# Mutating a nanobody against the quinol monooxygenase YgiN

The target was YgiN, a quinol monooxygenase from Armatimonas, and the sequence used may be a single domain of it. The binder was a 112-residue nanobody.

Target sequence: MVIIEVTSTVHPDKRDAALEAMHVMGVETRKEPGCLHYRFYQDIDDPNTFFVYERWTDGAALDAHMKTPHMDAFRQVVPQAVVGQPIFARYDLEDK

Starting nanobody: EVQLVESGGGLVQAGGSLRLSCVASGITLKDGSLAWYRQPPGNERDWVATISSDRTVYADSVKGRFTVSRDNAKNTLYLQMNSLEPEDTATYYCWDDQRFIWGQGTLVTVSS

The predicted pose of the binder on its target:
Amino acid sequence: MVIIEVTSTVHPDKRDAALEAMHVMGVETRKEPGCLHYRFYQDIDDPNTFFVYERWTDGAALDAHMKTPHMDAFRQVVPQAVVGQPIFARYDLEDK
Amino acid sequence: EVQLVESGGGLVQAGGSLRLSCVASGITLKDGSLAWYRQPPGNERDWVATISSDRTVYADSVKGRFTVSRDNAKNTLYLQMNSLEPEDTATYYCWDDQRFIWGQGTLVTVSS
Repeated sequence: MVIIEVTSTVHPDKRDAALEAMHVMGVETRKEPGCLHYRFYQDIDDPNTFFVYERWTDGAALDAHMKTPHMDAFRQVVPQAVVGQPIFARYDLEDK
Repeated sequence: EVQLVESGGGLVQAGGSLRLSCVASGITLKDGSLAWYRQPPGNERDWVATISSDRTVYADSVKGRFTVSRDNAKNTLYLQMNSLEPEDTATYYCWDDQRFIWGQGTLVTVSS
């Protein structure tokens, strides 16, 4: 099982576009066969800061996700809305 | 520490070619998802191209002129830019889709 955690802050002027792209990404990503969990959460203390929590069956499922049309659409909106350097973590866990 | 360092920018005449490089350090680059973005002077940063393992995708404005590739042995991402136009003038950035890291950028100026 692979867990991904990303915390990102977006520019206030680009937040509405980023929110729409995050929503579409979540809806489409949850349809992927290897997706166990994929949701964006907004920080209650900062409306421009978002956390995404992802669980994948394995690394191959995550690799397939990076090649999807909804990931292509996401790349055109969200990375350029991000301010500063996001906080990223990956955990590779065995199922027992 | 993970870093992305772009190079190969410079001044070129319209119709010319340049090859940009992005060297990753602090990690071994393999089957990752990497992209090129560009920021024209006074404008917002725009997506140019992505490479994810064996799949490449390009913005319509650069299709047929630009080619993204990767050399895993050199831990390097490339952008081959052909038939350059003044509108391609921008600072070009390398982006890691998995770790959400920007490079520092390399300036490309295309003169008419």

The site combined a helical face, including the target's Met66, Lys67, Asp72, Arg75 and Pro79, with a loop around Gln85 and Pro86 and a strand carrying Phe88. Numbering runs sequentially along each chain and follows no antibody scheme.

All structures and binding changes here were computed, and none was confirmed by measurement. Each mutant was built on the current lead, the best design up to that point, and compared with it.

## 1. S33R

S33R was predicted to impair binding severely. The binder's Ser33, in CDR1, had packed against the target's Met66 and hydrogen-bonded to Arg75. With arginine there, no reliable pose emerged. A long, positive side chain probably fitted badly beside Arg75, and the starting design remained the lead.

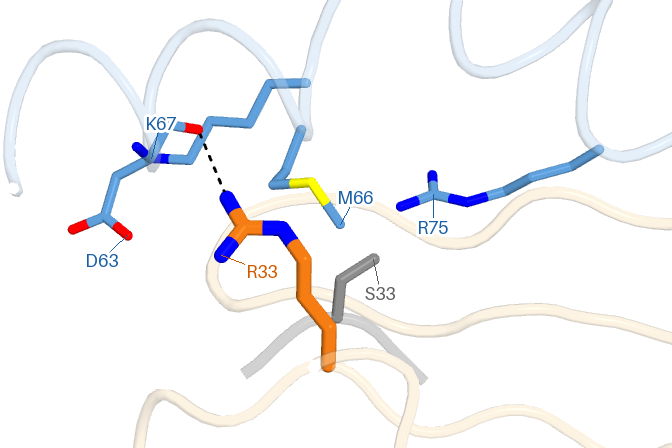
S33R near the target's Asp63, Met66, Lys67 and Arg75, with the old side chain in gray, the new one in orange and target residues in blue. Dashes in these pictures mark polar contacts in a single prediction; a bond that most other predictions lack is treated as absent in the text.

## 2. S33G

For S33G, the computation gave weaker binding. Glycine lost serine's contact with the target's Met66 and only grazed Arg75. The pose shifted: the binder's Trp47 moved from Gln76 to Gln80, while its Tyr37 and Thr50 let go of Arg75. Serine seemed to offer useful contact without much bulk, and it stayed.

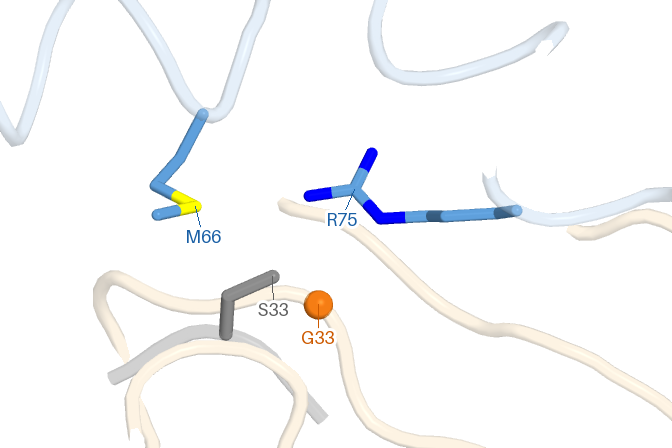
S33G with the target's Met66 and Arg75.

## 3. S52R

The binder bearing S52R fell far below the current lead in predicted binding. Ser52, in CDR2, had hydrogen-bonded to the target's Arg75 and the backbone of Met66. The mutant had no dependable pose, perhaps because arginine brought bulk and positive charge close to Lys67 and Arg75.

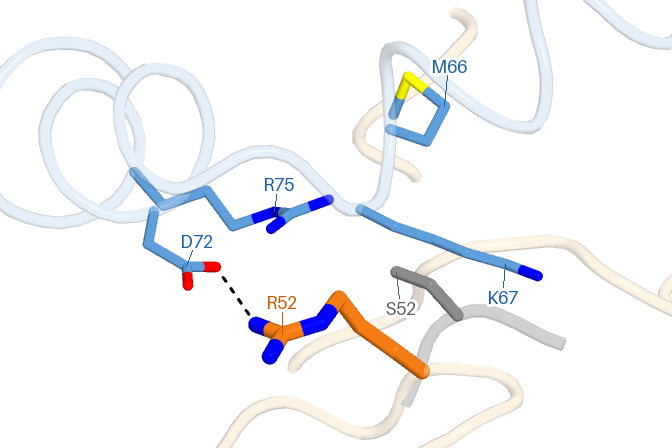
S52R among the target's Met66, Lys67, Asp72 and Arg75.

## 4. R55S

Set against the current lead, R55S was expected to bind far more weakly. Arg55, in CDR2, had packed on the target's Lys67, hydrogen-bonded to its backbone and formed a salt bridge with Asp72, despite lying near the like-charged Arg75. Serine lacks both the reach and the charge, which may explain why no convincing complex formed.

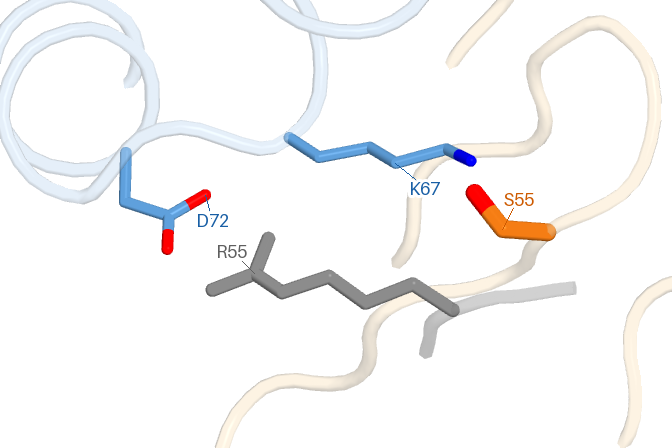
R55S with the target's Lys67 and Asp72.

## 5. S52G

With S52G, predicted binding was greatly weakened. Glycine removed the hydroxyl that had bonded to the target's Met66 backbone and Arg75, and the binder found no trustworthy pose. Simply making room did not help, and glycine may also have loosened CDR2.

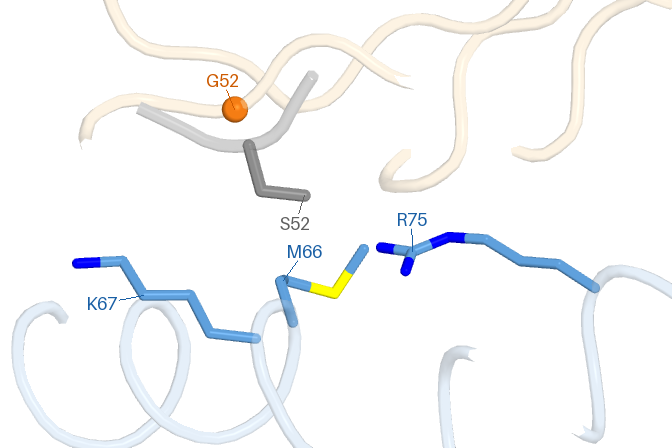
S52G beside the target's Met66, Lys67 and Arg75.

## 6. I101Y

I101Y left the expected affinity about level. Ile101, in CDR3, only brushed the target's Gln85, and tyrosine did the same. The ring apparently found nothing more to engage, and the mutation was not kept.

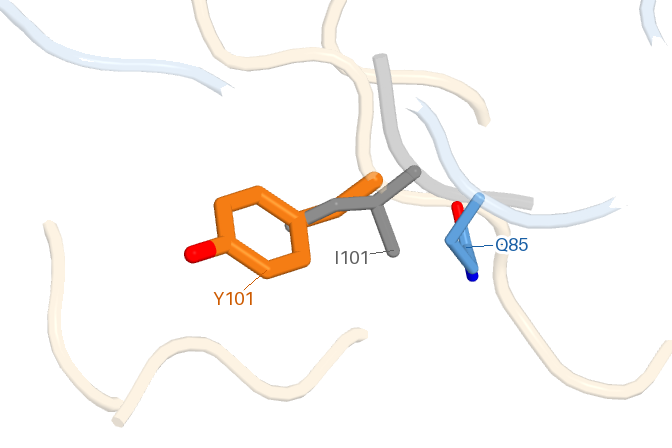
I101Y next to the target's Gln85.

## 7. S52T

S52T appeared to have little effect on predicted binding. Threonine gave up serine's hydrogen bonds to the target's Met66 and Arg75 and packed on Lys67 instead. The binder's Ser53 gained hydrogen bonds to Asp63 and Lys67, and its Asp54 packed on Lys67, plausibly making up the loss. A small hydroxyl side chain was tolerated, but the lead kept serine.

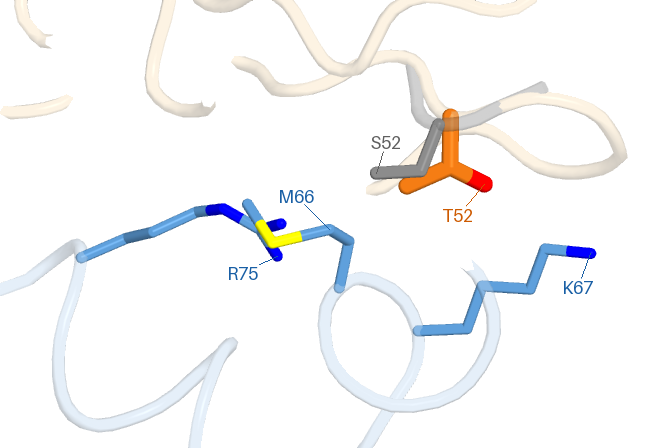
S52T with the target's Met66, Lys67 and Arg75.

## 8. F100W

Much tighter binding was computed for F100W. Phe100, in CDR3, had packed on the target's Val6 and Pro86, with a backbone hydrogen bond to Gln85. Tryptophan kept that packing and extended it to Ser8, Phe74, Val78 and Val82.

The larger ring probably filled this mostly hydrophobic patch better, outweighing the loss of the backbone bond and of the contact between the binder's Asp97 and Met66. This mutant became the current lead.

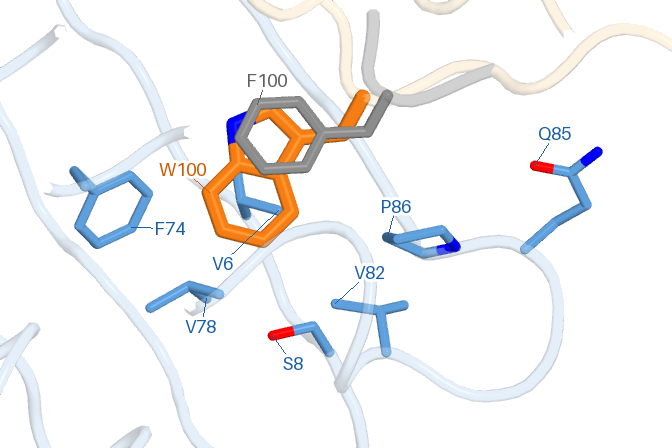
F100W among the target's Val6, Ser8, Phe74, Val78, Val82, Gln85 and Pro86.

## 9. G32K

The binder bearing G32K underperformed the current lead in predicted binding. Neither glycine nor lysine at this CDR1 position touched the target consistently. The binder's Asp97 regained contact with the target's Met66 while its Gln98 lost it, a swap that did not clearly explain the decline. Gly32 stayed.

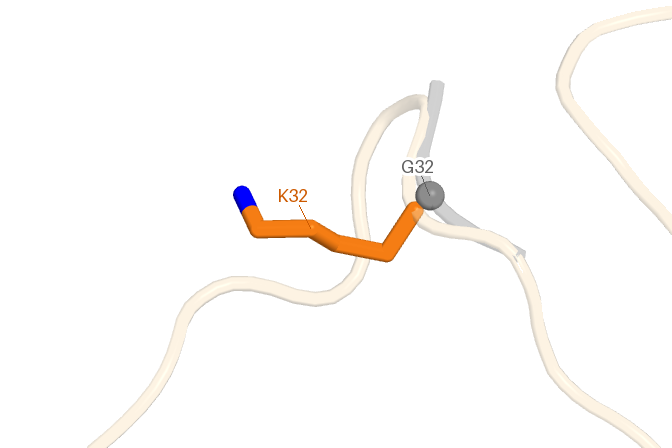
G32K, with no target residue close enough to be drawn.

## 10. D97E

Compared with the current lead, D97E came out ahead in modelled binding. Asp97, in CDR3, had packed on the target's Met71 and Arg75 and formed a salt bridge with Arg75. Glutamate kept the bridge and the Met71 contact.

Around it, the binder's Trp47 gained packing on Arg75, Thr50 a hydrogen bond to Arg75, and Ser53 one to Lys67, while Ser33 lost its bond to Arg75. The longer acid may have let Arg75 settle more favorably among its partners. The lead now carried D97E+F100W.

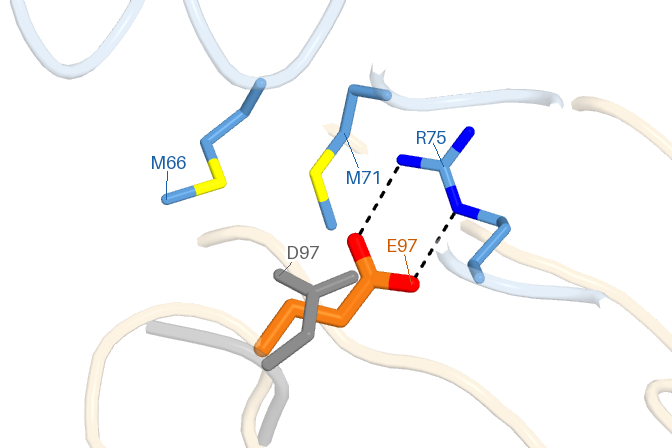
D97E with the target's Met66, Met71 and Arg75.

## 11. V57K

With V57K, predicted binding was essentially unchanged. Val57, in CDR2, had made only glancing contact with the target's Asp72 and Arg75. Lysine packed on Asp72 and formed a salt bridge with it. That may have added little because the binder's Arg55 already paired with the same acid. Valine was retained.

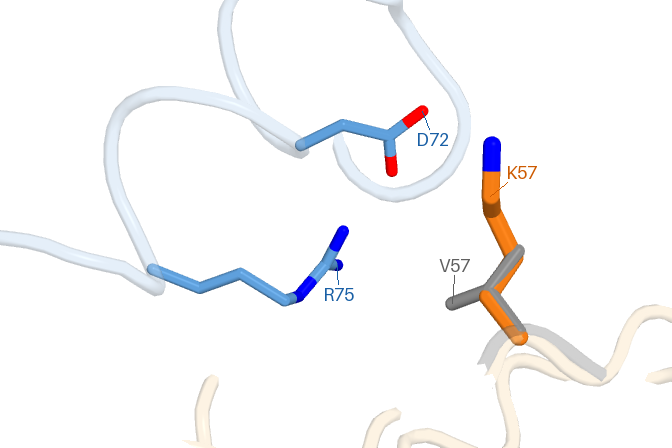
V57K near the target's Asp72 and Arg75.

## 12. W95V

W95V raised the expected affinity. Trp95, in CDR3, had packed on the target's Pro79, whereas valine made no lasting contact. The pose shifted, and the binder's framework Glu44 traded packing on Lys14 for packing on His11 and Gln80, plus a hydrogen bond to His11. Its Tyr37 lost a bond to the Arg75 backbone, and Glu97 left Met71.

Removing the bulky ring may have allowed a better overall fit. The lead became W95V+D97E+F100W.

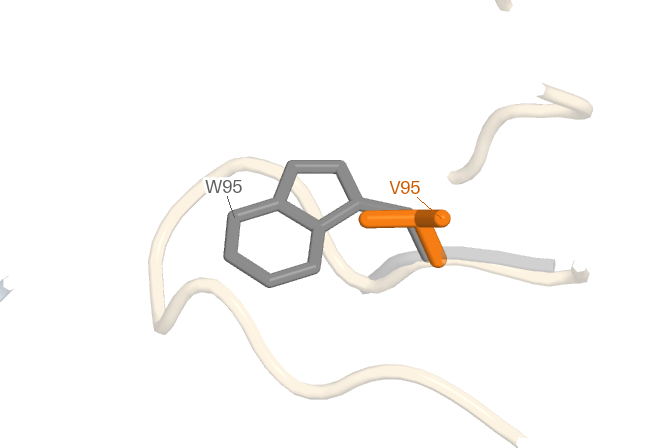
W95V with the old binder laid onto the new pose and no target residue close enough to be drawn.

## 13. S52L

S52L was predicted to impair binding. In the current lead, Ser52 packed on the target's Lys67, and leucine added Met66. The binder's Arg45, Trp47 and Tyr58 gained contacts, but its Ser33 lost Met66 and its Glu44 lost Gln80 and Val82. The extra bulk seemed to disturb the wider fit, so serine stayed.

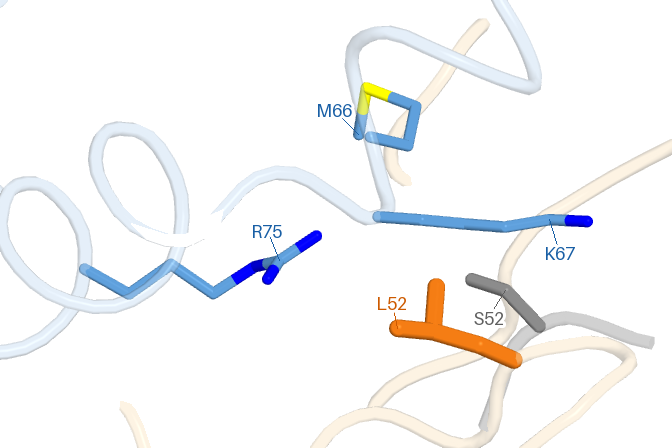
S52L beside the target's Met66, Lys67 and Arg75.

## 14. T50K

For T50K, the computation gave far weaker binding. Thr50, in CDR2, had packed on the target's Arg75 and hydrogen-bonded to it. The lysine mutant yielded no reliable pose, probably because a long cation had replaced a compact partner of that positive residue.

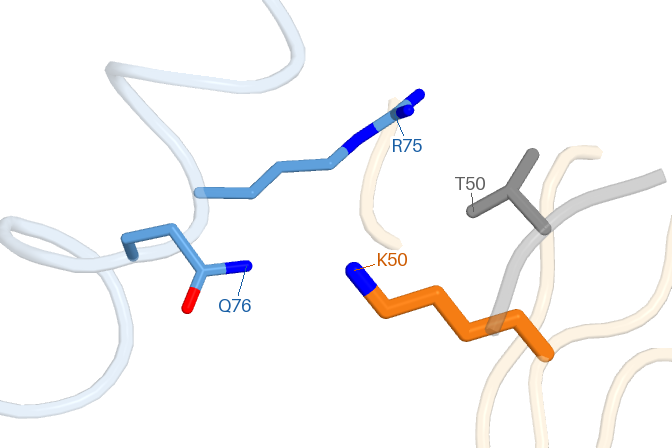
T50K with the target's Arg75 and Gln76.

## 15. A59S

The binder bearing A59S was predicted to perform much like the current lead. Alanine and serine alike only skimmed the target's Gln76 from this CDR2 position. The hydroxyl gained no evident partner on the target, and the lead stood.

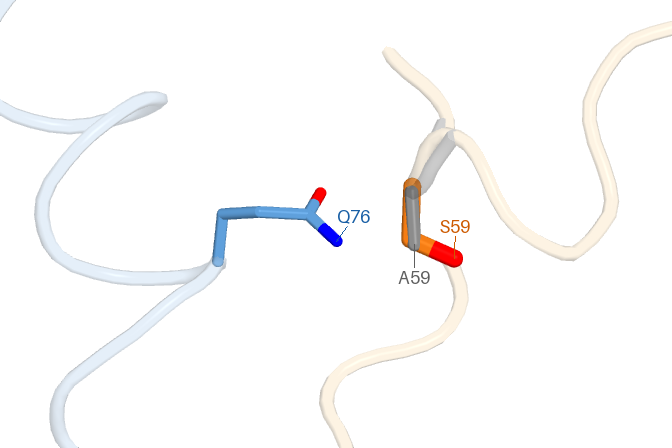
A59S next to the target's Gln76.

## 16. S52M

S52M fell short of the current lead in modelled binding. Like serine, methionine packed on the target's Lys67. The binder's Trp47 gained Pro79 and its Tyr58 backbone bonded to Gln76, but Glu44 and Arg45 lost contacts with Gln80, and Arg55 stopped packing on Lys67. Even a flexible side chain seemed too large here, and it was not kept.

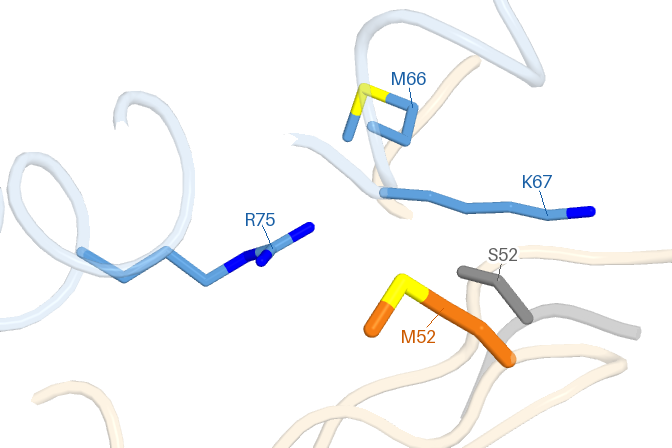
S52M with the target's Met66, Lys67 and Arg75.

## 17. R55Y

With R55Y, predicted binding was weakened. Tyrosine kept arginine's packing and backbone hydrogen bond at the target's Lys67, but replaced the Asp72 salt bridge with packing and a neutral hydrogen bond. The binder's Ser52 also lost packing on Lys67, as did Glu97 on Arg75. Together with R55S, this suggested that both reach and positive charge mattered, and Arg55 stayed.

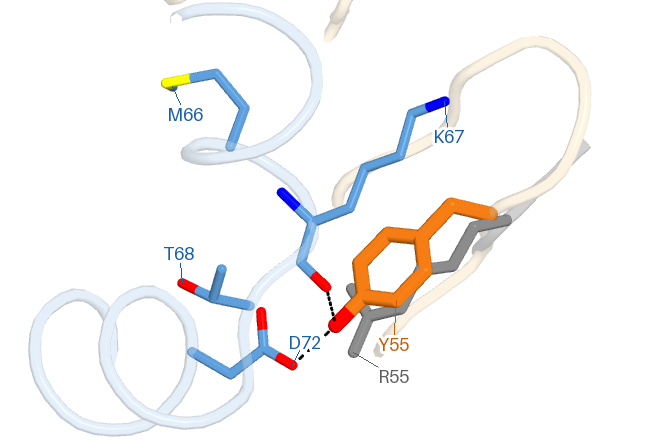
R55Y among the target's Met66, Lys67, Thr68 and Asp72.

## The final design

The best design was W95V+D97E+F100W, with all its mutations in CDR3. It was predicted to bind far better than the starting nanobody, with a confidently modelled interface.

Final nanobody: EVQLVESGGGLVQAGGSLRLSCVASGITLKDGSLAWYRQPPGNERDWVATISSDRTVYADSVKGRFTVSRDNAKNTLYLQMNSLEPEDTATYYCVDEQRWIWGQGTLVTVSS

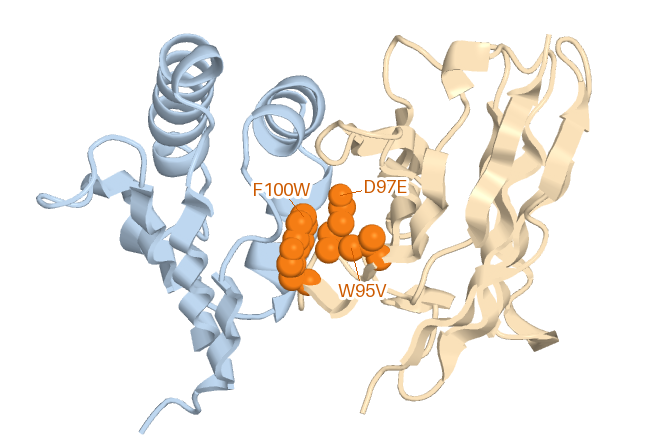
The final complex, with the target in pale blue, the binder in pale orange and the side chains that differ from the start as orange spheres.

## What this target wants from a binder

The predictions favored surrounding the target's Arg75 with an acid and a compact polar partner: the binder's Glu97 supplied the salt bridge and Thr50 the hydrogen bond, with Trp47 packed alongside. They also favored a long cation at binder position 55 to span the target's Lys67 and Asp72. Small hydroxyl side chains suited the positions facing Met66 and Lys67, with serine at 33 and serine or threonine at 52.

In CDR3, the models preferred tryptophan at 100 and the smaller valine at 95. In the final pose, Trp100 packed on the target's Pro86 and Phe88 and hydrogen-bonded to Gln85, so its partners had changed since it was introduced. The framework's Glu44 and Arg45 engaged Gln80 and the adjoining loop, though neither was mutated to test its role.

The predictions argued against long positive side chains at binder positions 33, 50 and 52, glycine at 33 or 52, bulk at 52, lysine at 32 and loss of the charge at 55. The mutations tried at 57, 59 and 101 made little difference, even when one added a salt bridge.